Designing a nanobody against HigA

This site mixes nonpolar side chains, charged groups and an exposed stretch of strand backbone. A binder must cover the greasy parts without stranding polar groups, which give up their water when buried. The target is the killer suppression protein HigA from Pseudomonas. All structures here are computed, so read every effect on binding as a prediction, not a measurement.

Target sequence: MSLDISYSDKKLRNICEKESVAKRHFPLAVVRTLHRRIDDICAADDLFDLPVTLDFLSRIPPGSFSIALSEGYSALFCAVDQKMPTDVHGNVNWQMVRRIKLVEISRDA

Starting nanobody: QVQLQESGGGLVQAGGSLRLSCAVSGITVSSANMYWYRQAPGKQRELVAIIFTDGNTYYADSAKGRFTISRDNTKNTVYLQMDNLKPEDTAVYYCNANRLATQYWGQGTQVTVSS

Predicted complex (target, then binder):
Amino acid sequence: MSLDISYSDKKLRNICEKESVAKRHFPLAVVRTLHRRIDDICAADDLFDLPVTLDFLSRIPPGSFSIALSEGYSALFCAVDQKMPTDVHGNVNWQMVRRIKLVEISRDA
Amino acid sequence: QVQLQESGGGLVQAGGSLRLSCAVSGITVSSANMYWYRQAPGKQRELVAIIFTDGNTYYADSAKGRFTISRDNTKNTVYLQMDNLKPEDTAVYYCNANRLATQYWGQGTQVTVSS
């Protein structure tokens, strides 16, 4: 039903699950946005149910997208479905992706 | 304080191999996403390879099948094995770490591939 989210390491998981941990690393506005985005993902059936713009144009890594967090921060996710859903041209069929992994939080220069 | 030091660059003939090293101090290499970038004269810096904290790797199309990123946690070092080198691979190669939105950069190492 809902999207399945995982994390590349325990620290990212703790940051996404605990405001007190996240506040040690990021400005409060970024933390609030991050946690709201995680809640949105947990409630959604697929990526197009999300109430935010997804940036698929980064293309690095392929099979990834990012979500803006505020103040120039962004969260990078990769599709990790066991069999990647693709269209006839080999592009990721994002509507059918069900498993994503948060792999990075970054800040624009 | 975090420091990244690249080594292993040099001059090599097309078809040859090089192994770049990035010695890291101040953080554990497995605690950060580690990147190799390159920049040729007059061009924008471009991503070559990533090794994520969970060990998954990722390669730009220009590197797939020829380059391999790896890390040795005992030596706290990241590597880029570059095989079947082409003149188009000529660039300064940079090691980069991203740890919780803080980025660290090495000084770069020159790779020159002659035809």

Numbering is sequential along each chain rather than by an antibody scheme. All mutations are in the nanobody, and each trial is compared with the working design, the best so far.

1. What does Y58F/L100V, in CDR2 and CDR3, do? Predicted affinity is far lower. Y58 normally rests on target P61 and P62, and L100 nestles among target K11, I15, H25 and F26. The variant, lacking a hydroxyl and with a shorter aliphatic side chain, has no reliable placement. Either loss could be responsible.

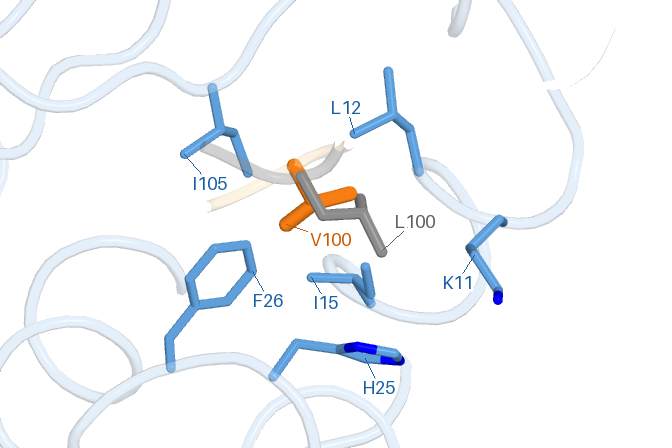
L100V overlaid on the earlier pose near target K11, I15, H25 and F26, with the old side chain gray, the new one orange and the target blue. Only one of the repeated predictions is pictured each time, with dashes for its possible hydrogen bonds; the text goes by what most predictions agree on, which may be fewer bonds.

2. How does F52L in CDR2 fare? It is predicted to stabilize the complex. Phenylalanine touches target P61 and V103; leucine keeps only V103, while binder I50 gains contact with target I60. The smaller side chain may let the neighboring nonpolar surfaces settle together. F52L enters the working design.

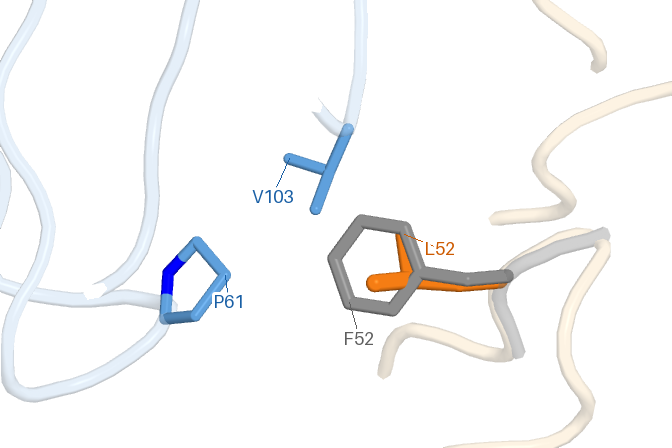
F52L beside target P61 and V103.

3. What follows from S31D/Q103E, in CDR1 and CDR3? Predicted affinity is higher, and both mutations are kept. Binder position 31 has no lasting contact before or after, and binder position 103 loses its faint brush with target R107. The contacts do not explain the gain, though the added acids might attract the site's basic residues from a distance.

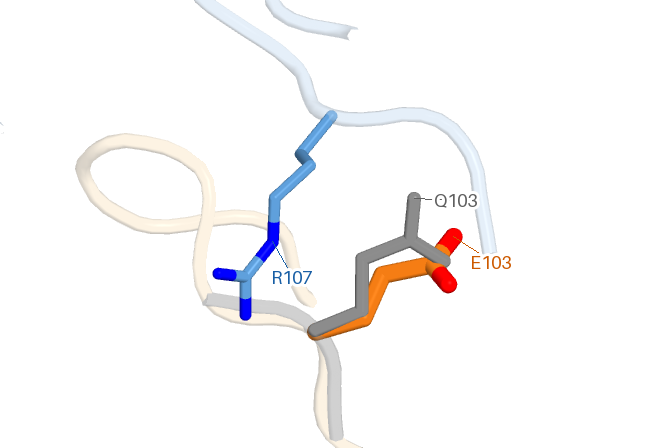
Binder Q103E near target R107.

4. What about L52H/N98Y, in CDR2 and CDR3? The pair is predicted to destabilize the complex greatly. In the working design, L52 lies against target V103, and N98 hydrogen-bonds to target E104 and the backbone of I105. No dependable pose remains. A polar ring beside valine or a bulky ring against the strand could each be the cause.

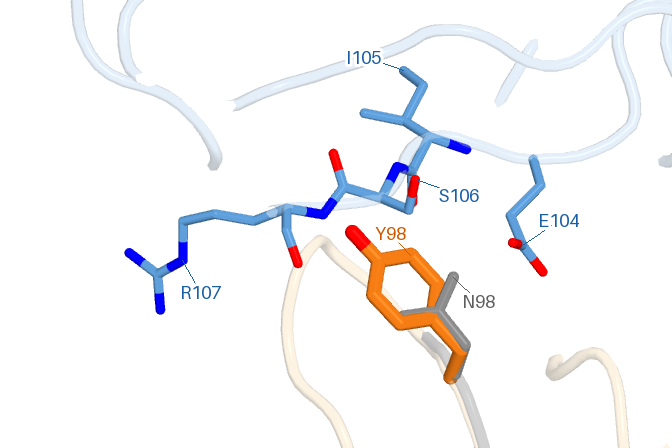
N98Y overlaid on the earlier pose beside target E104, I105 and S106.

5. Where does L52I/A101S, in the same two loops, lead? To much lower predicted affinity, with the binding geometry left uncertain. L52 covers target V103, while binder A101 fits against target Y73, I105 and S106 and shares a backbone hydrogen bond with I105. This trial cannot separate the shifted branch at 52 from the new hydroxyl at 101.

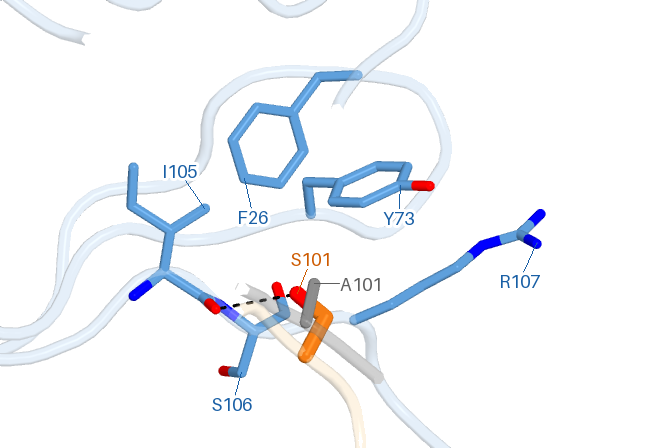
A101S among target Y73, I105 and S106.

6. What is the effect of L52P/N98L? Predicted affinity is far lower, and the nanobody cannot be placed with confidence. Proline constrains the CDR2 backbone where leucine meets target V103. At 98, leucine is about the size of asparagine but lacks an amide to offer target E104 and I105. Either change may matter.

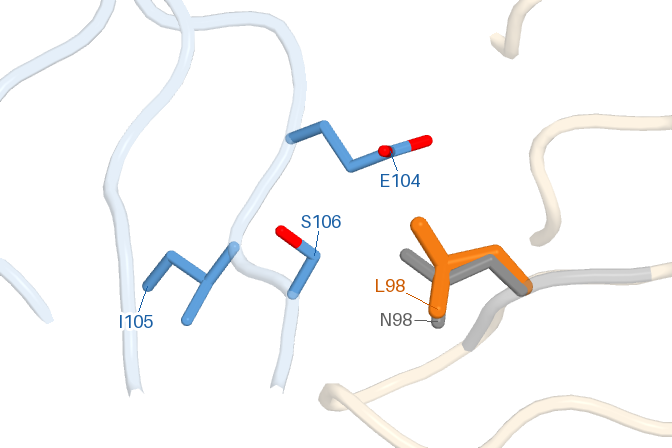
N98L overlaid on the earlier pose beside target E104, I105 and S106.

7. What happens with N33Y/Y35L in CDR1? It is predicted to destabilize the complex severely. N33 hydrogen-bonds to the backbone of target V103 and to E104, which also bonds with Y35. The variant has no trustworthy pose, plausibly because a large ring at 33 and a nonpolar side chain at 35 cannot rebuild that network.

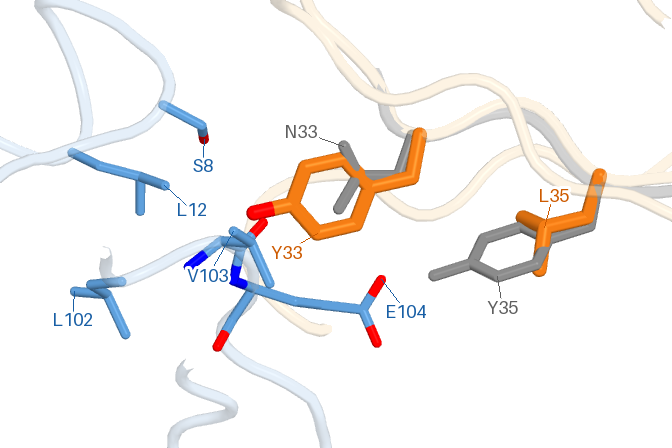
N33Y/Y35L overlaid on the earlier pose near target V103 and E104.

8. How does N33Q/Y58V, in CDR1 and CDR2, compare? Its predicted affinity is much lower, with no convincing arrangement of the chains. Glutamine keeps the amide that serves target V103 and E104 but holds it farther out. Valine offers target P61 and P62 far less surface than tyrosine does. The two effects cannot be told apart.

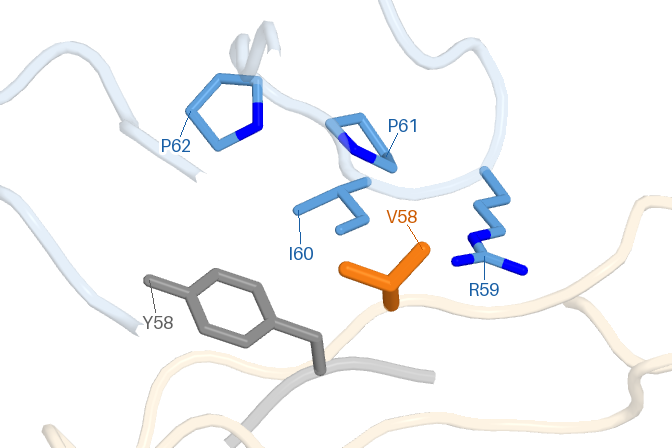
Y58V beside target I60, P61 and P62.

9. What does L52I do alone? Predicted affinity is about unchanged. Isoleucine covers target V103 as leucine does, so either branching pattern seems to fit, and the working design keeps leucine. By inference, suspicion in trial 5 shifts to A101S.

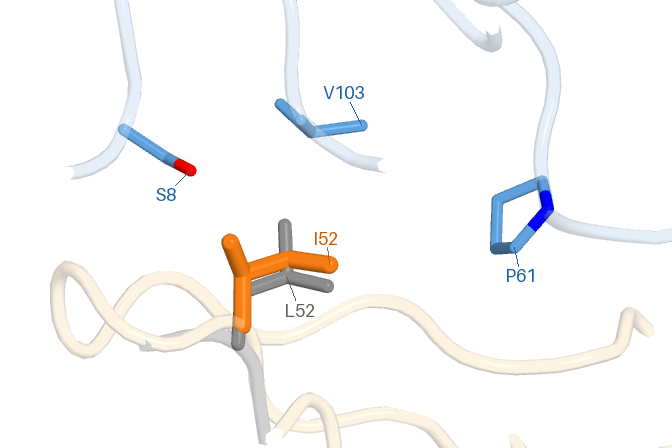
L52I near target S8, P61 and V103.

10. What comes of Y35T/D54L, in CDR1 and CDR2? The pair is predicted to destabilize the complex strongly. Y35 bonds to target E104, while D54 touches target S8 and forms a salt bridge with target K101. The variant docks differently: T35 has no steady partner, and L54 lies against target R37, D40, P51 and V52, with a backbone hydrogen bond to D40. These polar anchors probably help set the original orientation.

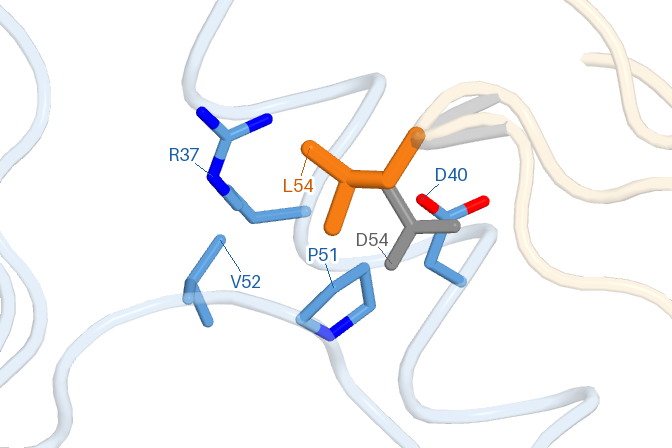
D54L near target R37, D40, P51 and V52, with the earlier binder overlaid on the variant's pose.

11. And L100I in CDR3? Predicted affinity is far lower. Leucine sits among target K11, I15, H25 and F26, whereas its isomer yields no reliable pose. Isoleucine branches next to the backbone, as does the valine of trial 1, which suggests that this spot needs leucine's shape as well as its greasiness.

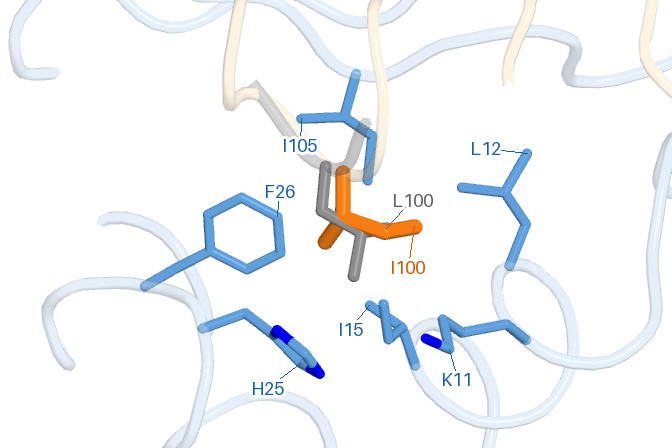
L100I among target K11, I15, H25 and F26.

12. What does R99L/T102E in CDR3 bring? It is predicted to stabilize the complex, and both mutations are carried forward. R99 puts a positive charge near target K11; leucine only grazes that lysine, and binder D31 now forms a salt bridge with it. Binder position 102 makes no lasting contact in either form. Relief of repulsion is a plausible explanation, though neither mutation is tested alone. The gain comes even though N98 loses its hydrogen bonds to target E104 and I105.

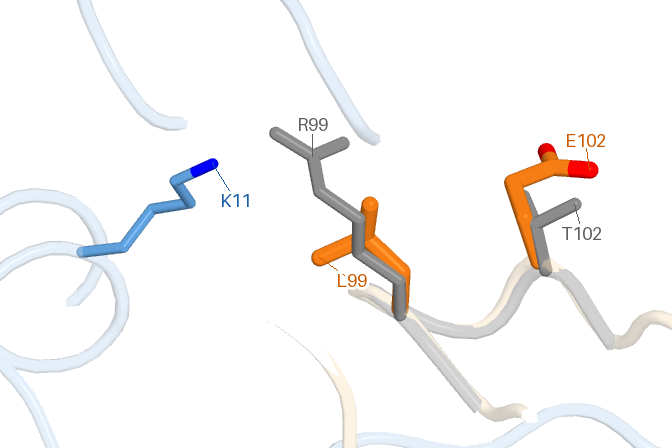
R99L/T102E with target K11.

13. How does N33T/Y58W, in CDR1 and CDR2, turn out? Predicted affinity is much lower. Threonine still bonds to target E104 and presses against it, but loses the bond to the V103 backbone. Tryptophan adds target I60 to the contacts with P61 and P62. Elsewhere, binder N98 regains its bond to target I105, and binder T53 stops packing against target D9. The lost interactions may outweigh the new ones, or the larger ring may fit poorly.

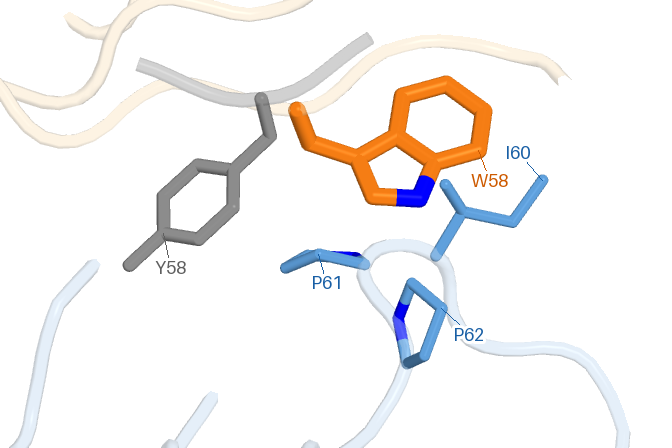
Y58W beside target I60, P61 and P62.

14. What does A101S do by itself? It is predicted to destabilize the complex greatly, leaving no credible pose. Alanine's methyl group tucks against target Y73, I105 and S106, next to its backbone bond with I105. An added hydroxyl probably finds too little room or no partner there. This mutation alone could account for trial 5.

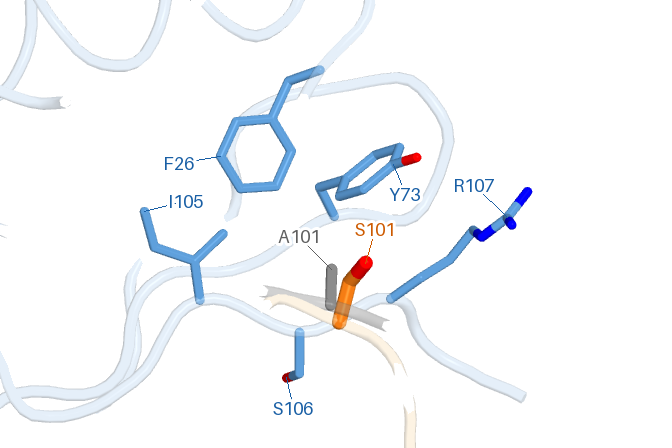
A101S near target F26, Y73, I105 and S106.

15. What results from D54W/A101F, in CDR2 and CDR3? Far lower predicted affinity, without a well-defined pose. Tryptophan cannot replace the salt bridge from D54 to target K101. Phenylalanine brings a ring to the space by target Y73 and S106 where alanine needs room only for a methyl. Lost charge pairing and crowding may both contribute.

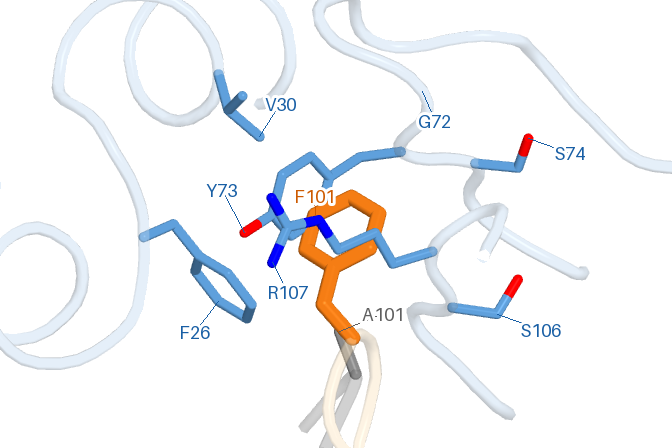
A101F overlaid on the earlier pose near target F26, Y73 and S106.

16. What about N33M/A101E, in CDR1 and CDR3? The combination is predicted to destabilize the complex heavily, and its placement is uncertain. Methionine lacks the amide that N33 presents to target V103 and E104. Glutamate brings both length and charge to alanine's niche by target Y73 and I105. Either could be enough.

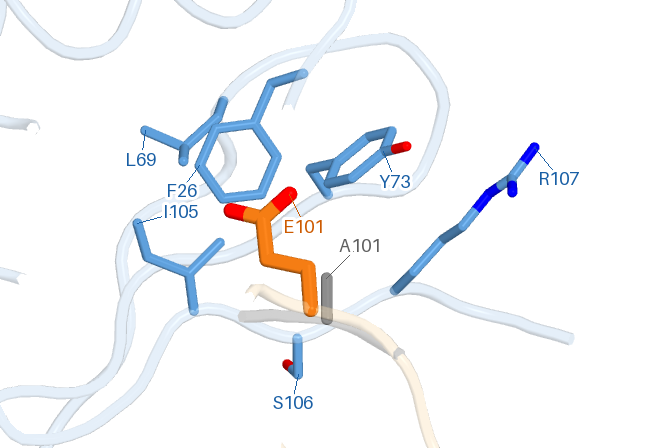
A101E overlaid on the earlier pose near target F26, Y73 and I105.

The best design overall is that of trial 12, carrying S31D/F52L/R99L/T102E/Q103E. Its modeled interface is confident, and its predicted affinity is far higher than that of the starting nanobody.

Final nanobody: QVQLQESGGGLVQAGGSLRLSCAVSGITVSDANMYWYRQAPGKQRELVAIILTDGNTYYADSAKGRFTISRDNTKNTVYLQMDNLKPEDTAVYYCNANLLAEEYWGQGTQVTVSS

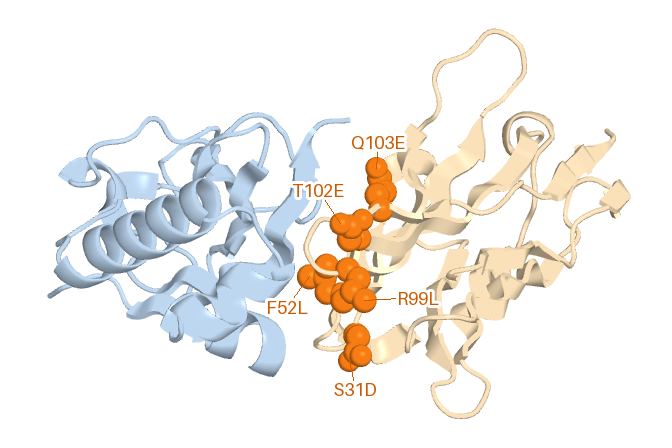
The final complex, with the target pale blue, the binder pale orange and the side chains that differ from the start as orange spheres.

What does HigA want from a binder? The predictions most clearly favor two precise fits in CDR3: leucine at 100, against target I15 and H25, and alanine at 101, against Y73, I105 and S106 with its backbone bonded to I105. Even isoleucine at 100 or serine at 101 carries a large predicted cost. At 52, leucine or isoleucine suits target V103 better than phenylalanine, while binder L47, I50 and Y58 cover the target loop from I60 to P62.

The predictions also favor keeping the polar anchors: N33 for the target V103 backbone and E104, Y35 for E104, T53 for S8 and D9, and D54 for K101, with N98 resting against E104. This evidence is less direct, since T53 is never mutated and the others change only in pairs. Near target K11, the favored combination is an acid at 31 and no positive charge at 99. Acids at binder 102 and 103 accompany predicted gains without steady contacts of their own. Avoid larger side chains at 101, branching next to the backbone at 100, and trading the polar anchors for nonpolar bulk.